A phenylalanine set in a loop between two acidic residues marked this site on a phosphoribulokinase/uridine kinase domain-containing protein from Candidatus Roizmanbacteria. The starting design was a 91-residue helical minibinder. Nothing here was measured: every structure and outcome came from a predictive model.

Target: MKPLTIIAQEIHKLQTKKPCVIVAIDGRSGSGKSSFAKKLQEFLPESRIVHLDEFDLYEGSPNIQRLIEKVISPLITNSKKAEIVILEGVFALREKLLAYYDYKIWVDCPKEIGFERGLKRDIALNGIDNSDRWRDYWLPKEEEYIASENPHAKADVVVDGNM

Starting binder: MTELQKTAIEMLREDFEDVREEGKELIKEAKEKGLDISELERLLKEFEEEANELFAKYPDNPYKLARNVGYAMWFFLRDVRREIKELENLQ

A model of the two together, with the target as the first chain:
């Protein structure tokens, strides 16, 4: 498994080639993506993290198209100086988004561990028990995405979310 | 609230309008088929009310909005499509 310091070094090298470097971090809900992004940011001090959970990425084409037009493309075209943007969230490595990324990371985690941690966090953040919606809506969408698009195979590096 | 967070809320509102319009088109098609659309119109009204309440309740919280309005949009379209299928089977 590639060390975090080497991953950060590879990302930093990309800044010599272009003004805005987009790093995507994907993984199951509860996989440790946010923690990994924060650790990575400690080695990339002028980077910023964008949390995709704040955007509606669960719909089809129109949501992805809007994310590209209103978020990703402006980040690329409006960068004032060398900048690293870490886009973190489930579905980050969807097929239509891959071409915009300079470095792609999959944070690996067993499905059952990710599910339990993700649901617990969602309940804490929303203040209500959404277990039925997670079981019947969210988890099936995540697993369908993983099975059909193989995001871990699209990443430049796979890291262990439990380490 | 950051500019990207403001953008997230704007995008979600646009997504809501698209789903609302899709529901209206499905109901229009059902009406043209001669189906009883009263339940479909109730589903649309409840969806609009729920979404507006969520936007008012969480005006600066894109995470809670994305989660809750996203669920509302998905359940609304699912319920409309189910109802239309059931109505067609009764014809």
């Amino acid at each position: 498994m590639k060390p975090l310091t080497i991953i950060a070094q590879e990302i930093h090298k990309l800044q010599t080639k272009k003004p805005c470097v987009i790093v995507a971090i994907d993984g199951r809900s509860g996989s440790g993506k946010s923690s990994f992004a924060k650790k990575l940011q400690e080695f990339l001090p002028e980077s910023r993290i964008v949390h995709l959970d704040e955007f509606d990425l669960y719909e089809g084409s129109p949501n992805i198209q809007r994310l590209i037009e209103k978020v990703i493309s402006p980040l690329i075209t409006n960068s004032k100086k060398a900048e690293i943007v870490i886009l973190e969230g489930v579905f980050a490595l969807r097929e239509k988004l891959l071409a915009y990324y300079d470095y792609k990371i999959w944070v690996d985690c067993p499905k059952e561990i990710g599910f339990e941690r993700g649901l617990k966090r969602d309940i804490a953040l929303n203040g209500i028990d959404n277990s039925d919606r997670w079981r019947d809506y969210w988890l099936p969408k995540e697993e369908e995405y993983i099975a059909s698009e193989n995001p871990h195979a699209k990443a430049d590096v796979v890291v262990d979310g439990n380490m | 609230m950051t500019e990207l967070q403001k953008t997230a809320i704007e995008m979600l509102r646009e997504d809501f309008e698209d789903v609302r319009e899709e529901g209206k088109e499905l109901i229009k098609e059902a009406k043209e088929k001669g189906l009883d659309i009263s339940e479909l119109e109730r589903l649309l009204k409840e969806f609009e009310e729920e979404a507006n309440e969520l936007f008012a309740k969480y005006p600066d919280n894109p995470y809670k909005l994305a989660r809750n309005v996203g669920y509302a949009m998905w359940f609304f379209l699912r319920d409309v499509r189910r109802e239309i299928k059931e109505l067609e089977n009764l014809q």

The binder's helix 1 ran along that phenylalanine, target F55, and the nearby basic residues R66 and K70. Helix 3 reached from the target's acidic D53 and E54 across to R133 and Y137. Each round made substitutions in the reference, the best design up to that point.

## Round 1: P62W

With P62W in helix 3, the binder was predicted to bind worse. The proline had rested against target E54, and the tryptophan variant could not be placed reliably. The large indole may not have fitted there.

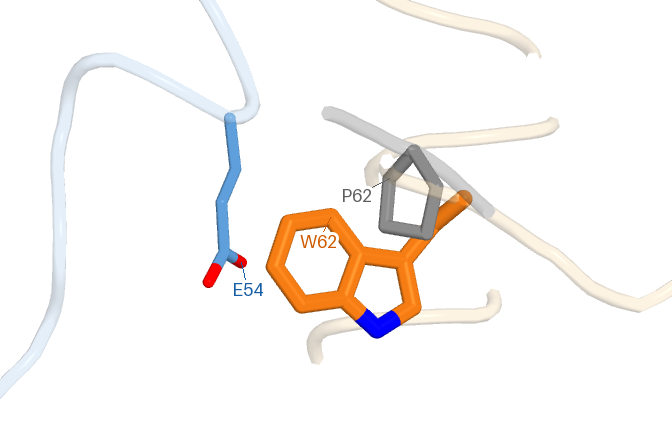
P62W beside target E54, with the old side chain gray, the new one orange and target residues blue. In every panel, a dashed line is a polar contact in that particular model; the text goes by what most predictions agree on, which may be fewer bonds.

## Round 2: G70I

G70I, in helix 3, left predicted binding about the same. Glycine had made no consistent contact, whereas isoleucine met target D56 and Y137, and binder R78 gained a salt bridge to target D136. There was apparently room here, but filling it brought no advantage.

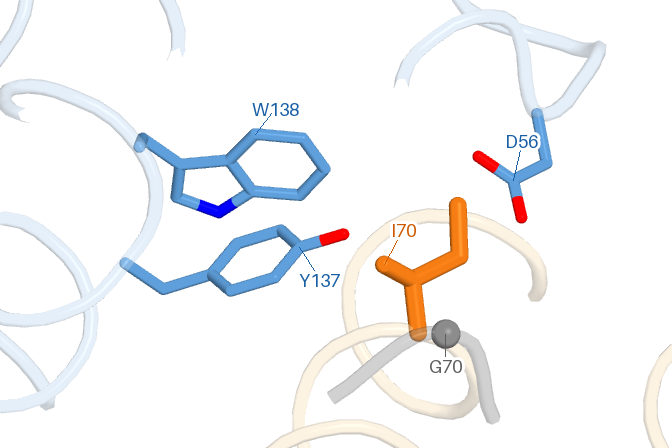
G70I with target D56, Y137 and W138.

## Round 3: W74Y

The helix 3 substitution W74Y was predicted to bind better and became the reference. Either ring lay against target Y137, and binder K64 now touched target N126. The smaller ring may have let the helix settle differently, though the contacts gave no clear explanation.

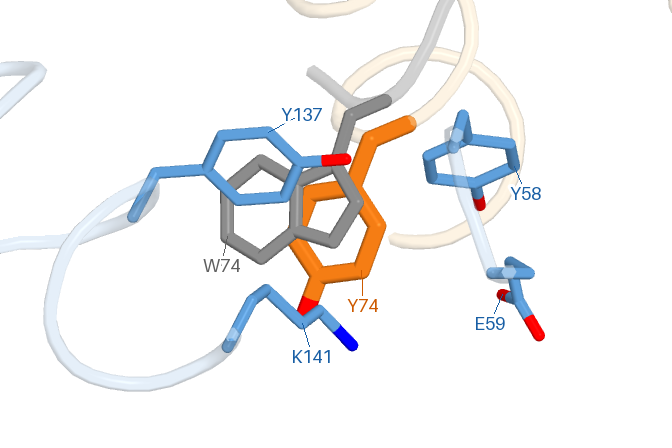
W74Y with target Y58, E59, Y137 and K141.

## Round 4: L12M

Predicted binding worsened with L12M in helix 1. Methionine still touched target D56, but binder D15 lost its hydrogen bond to target N63, and binder K64 and N68 let go of target N126. The branched, less flexible leucine perhaps held the binder in better register.

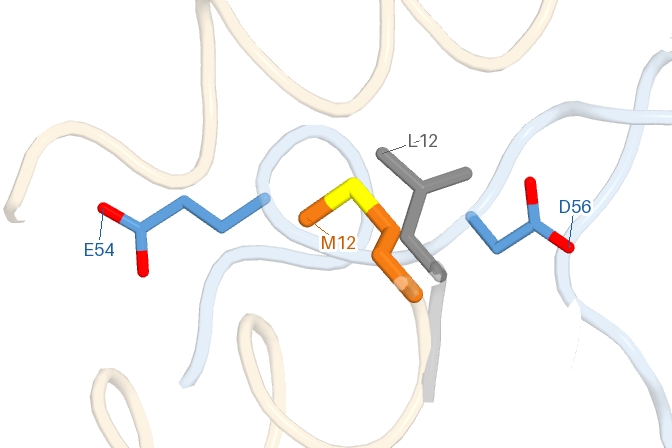
L12M with target E54 and D56.

## Round 5: Y63I

Y63I, in helix 3, was predicted to bind worse. Tyrosine had lain against target D53, L125 and N126 while hydrogen bonding to D122; isoleucine reached only E54. The position seemed to need the ring's reach, its hydroxyl, or both.

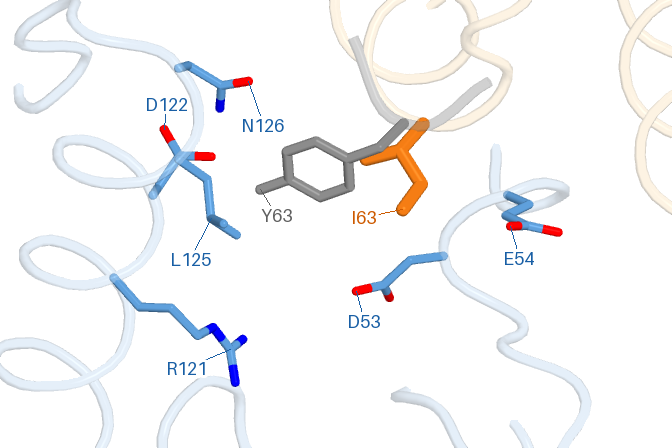
Y63I with target D53, E54, D122, L125 and N126.

## Round 6: M73Y

For M73Y in helix 3, the prediction was worse binding. Methionine had only grazed target D56 and Y58, and tyrosine found no lasting partner. Hydrogen bonds from binder Q5, D15 and Y63 to target E54, N63 and D122, respectively, disappeared, suggesting that the ring disturbed how both helices sat.

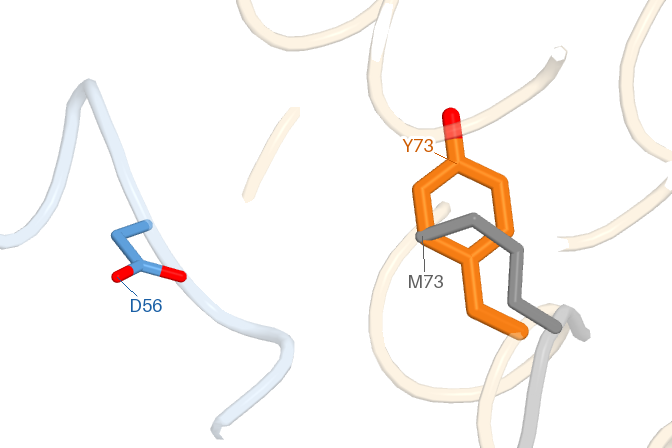
M73Y near target D56.

## Round 7: M11F

M11F, in helix 1, lowered predicted binding. Methionine had nestled among target F55, R66, L67 and K70. Phenylalanine traded L67 for V71 and added a backbone hydrogen bond to R66, but binder Q5, T7 and L12 all lost contacts. A rigid ring probably followed this surface less well than a flexible chain.

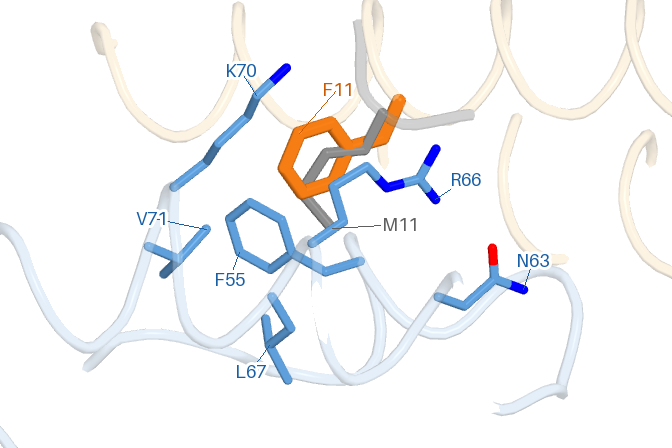
M11F among target F55, R66, L67, K70 and V71.

## Round 8: D15S

The design carrying D15S in helix 1 was predicted to bind better and took over as the reference. Aspartate had formed a salt bridge with target R66, but sat close to the like charge of target D56. Serine kept the hydrogen bond to target N63 and made one to R66, while binder A66 gained contact with target E54 and D56. Relieving the repulsion plausibly outweighed losing the salt bridge.

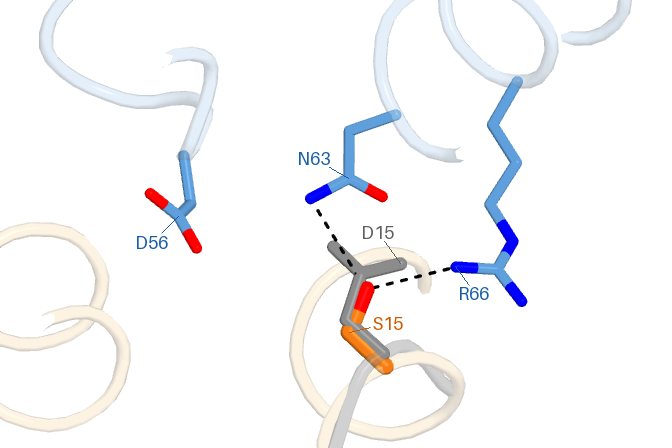
D15S with target D56, N63 and R66.

## Round 9: M11K/A66P

Together, M11K in helix 1 and A66P in helix 3 were predicted to bind far worse. Binder M11 had filled the patch by target F55 and L67, and binder A66 had lain against the target's E54–D56 loop; the variant had no dependable pose. Lysine could be repelled by target R66 and K70, and proline could distort the helix, but their effects were not separated.

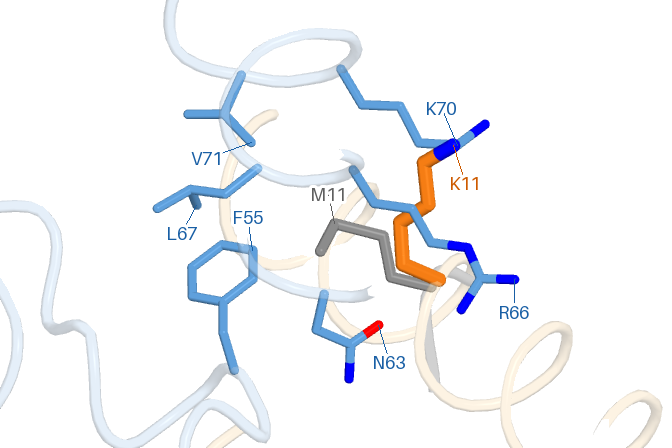
M11K, with the variant laid onto the earlier design's pose, near target F55, R66, L67 and K70.

## Round 10: A8W

A8W, in helix 1, made predicted binding far worse. Alanine had sat against target E54 and F55, and with tryptophan the model settled on no trustworthy arrangement. The likeliest reading was that the helix approached too closely here to admit a large side chain.

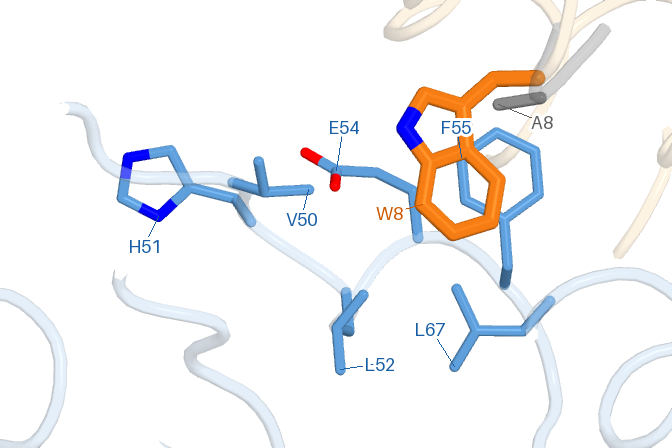
A8W with target V50, E54, F55 and L67.

## Round 11: A8I/M73F

Combining A8I in helix 1 with M73F in helix 3 gave far worse predicted binding. Isoleucine still touched target E54 and F55, while phenylalanine lost methionine's faint contact with target D56. Binder Q5 came away from target E54, binder S15 lost its bond to target R66, and binder R67 moved near the like-charged target R121. Added bulk at either position could have been responsible.

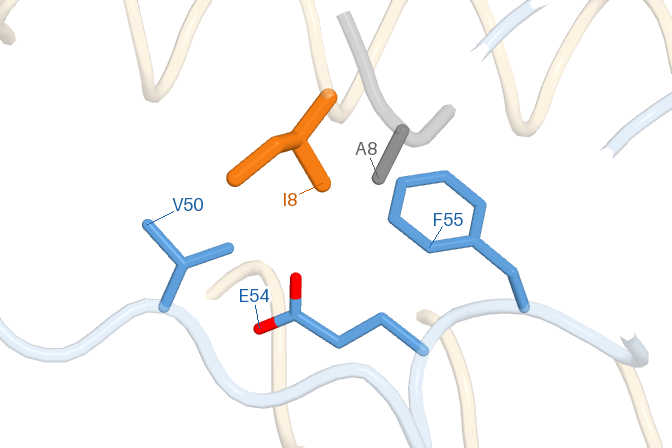
A8I with target V50, E54 and F55.

## Round 12: E10L

Predicted binding hardly moved with E10L in helix 1. Glutamate had only brushed target K70, and leucine made no steady contact. Binder Y74 gained a hydrogen bond to target K141, but the reference stood. Position 10 appeared peripheral.

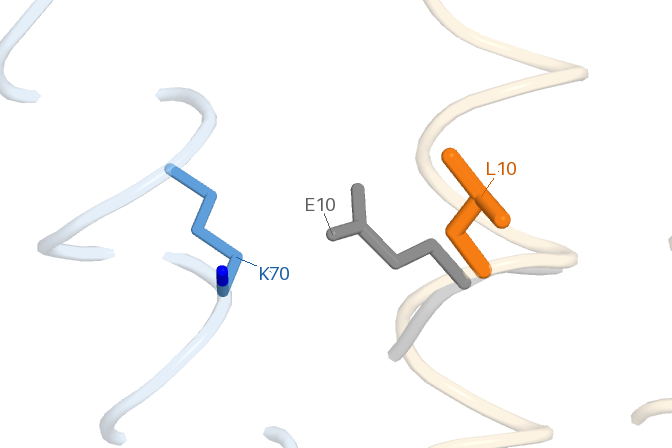
E10L near target K70.

## Round 13: A8Q

The helix 1 variant A8Q was predicted to bind far worse. Glutamine kept alanine's contact with target F55 and hydrogen bonded to E54, but binder Q5 lost E54 and binder S15 lost its bond to target R66. The same losses had accompanied A8I/M73F, pointing to size at position 8 as the problem, whatever the polarity.

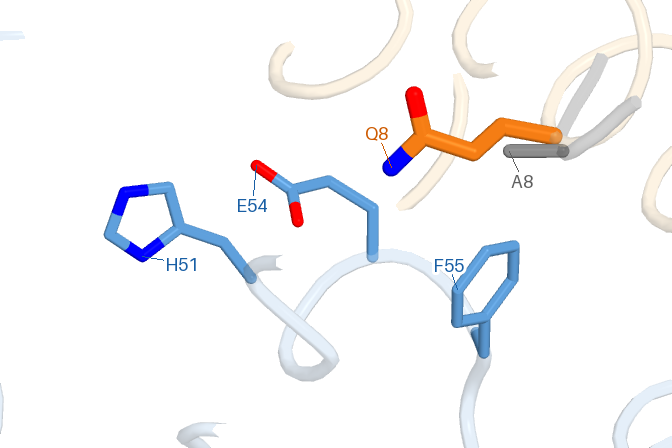
A8Q with target H51, E54 and F55.

## Round 14: E14D/G70E

E14D in helix 1, paired with G70E in helix 3, was predicted to bind worse. The shorter aspartate retained the salt bridges to target R66 and K70. The new glutamate hydrogen bonded to target Y137 but placed a negative charge beside target D56, from which binder A66 withdrew. That repulsion was a plausible cause, although neither substitution was tested alone.

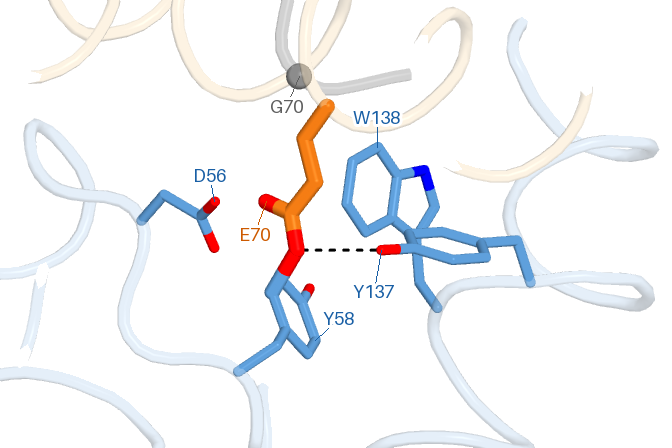
G70E with target D56, Y58, Y137 and W138.

## Round 15: Y71L

Y71L, in helix 3, made no real difference to predicted binding. Leucine preserved tyrosine's contacts with target R133 and Y137 and also reached W138, while binder N68 switched its hydrogen bond from target R133 to N126. An aromatic ring seemed dispensable here.

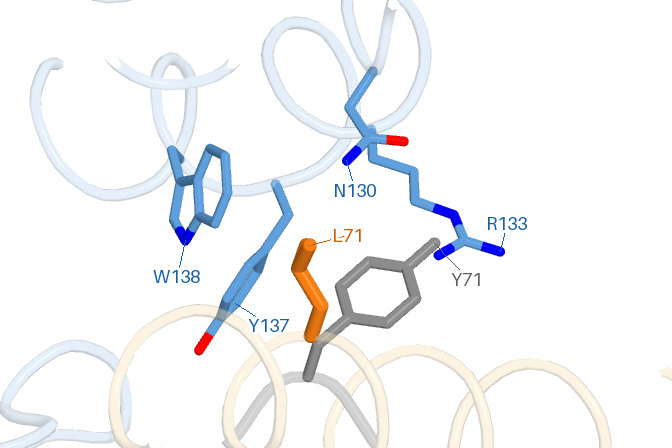
Y71L with target N130, R133, Y137 and W138.

## Round 16: Y71F

With Y71F, the binder was predicted to bind about as well as the reference. Phenylalanine lay against target R133 and Y137 just as tyrosine had. Along with the leucine result, this suggested that nonpolar surface sufficed and the hydroxyl added little.

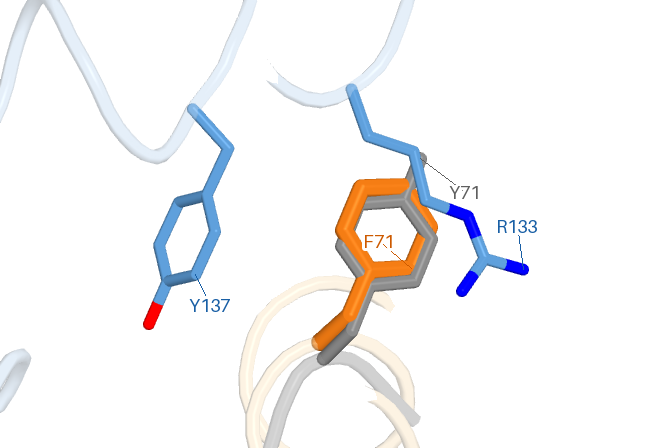
Y71F with target R133 and Y137.

## Round 17: S15Q

S15Q in helix 1 was neutral for predicted binding, so serine stayed. Glutamine kept the hydrogen bond to target N63 and exchanged target R66 for D56. Uncharged polar side chains of quite different lengths thus served equally, consistent with charge having been aspartate's drawback.

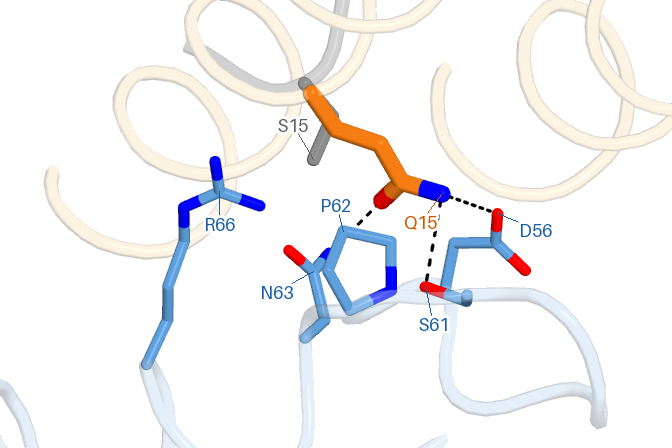
S15Q with target D56, N63 and R66.

## Round 18: A72L/Y74W

A72L/Y74W, both in helix 3, was predicted to bind better and became the reference. Neither alanine nor leucine at position 72 contacted the target consistently. Tyrosine at 74 had touched target E59 and Y137, whereas the restored tryptophan met D136 and Y137. Leucine may have firmed up the binder's own fold, but the gain belonged to the pair, and the contacts did not explain why tryptophan now fared well after tyrosine had won earlier.

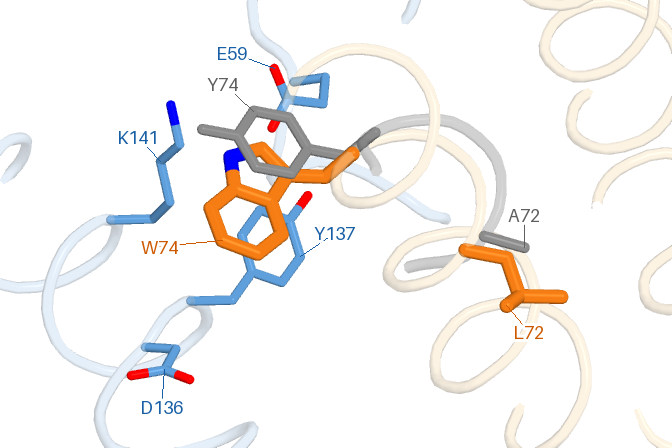
Y74W and A72L, shown with target E59, D136, Y137 and K141.

## What the predictions favored

The round 18 design was the best overall, with a confidently modelled interface, and was predicted to bind far better than the start. With position 74 back to tryptophan, it differed only by D15S and A72L.

Final binder: MTELQKTAIEMLRESFEDVREEGKELIKEAKEKGLDISELERLLKEFEEEANELFAKYPDNPYKLARNVGYLMWFFLRDVRREIKELENLQ

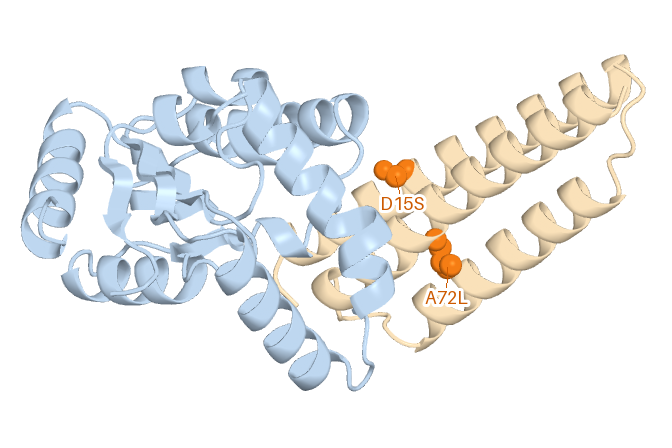
The final complex, with the target pale blue, the binder pale orange and side chains that differ from the start as orange spheres.

On the binder's helix 1, the predictions favored a small alanine at 8 against target F55, flexible methionine at 11 by target F55 and L67, and leucine at 12 over target D56. Binder E14 and D18 supplied acidic partners for target R66, with E14 also reaching K70, while position 15 did best with an uncharged hydrogen-bonding side chain.

On helix 3, they favored keeping P62 and A66 against the target's acidic loop, and Y63 reaching target D122. The surface around target Y137 accepted tyrosine, phenylalanine or leucine at binder position 71 and an aromatic ring at 74, with leucine at 72 accompanying tryptophan in the best design. They argued against extra bulk at binder positions 8 and 62, aromatic rings at 11 and 73, and negative charge close to target D56.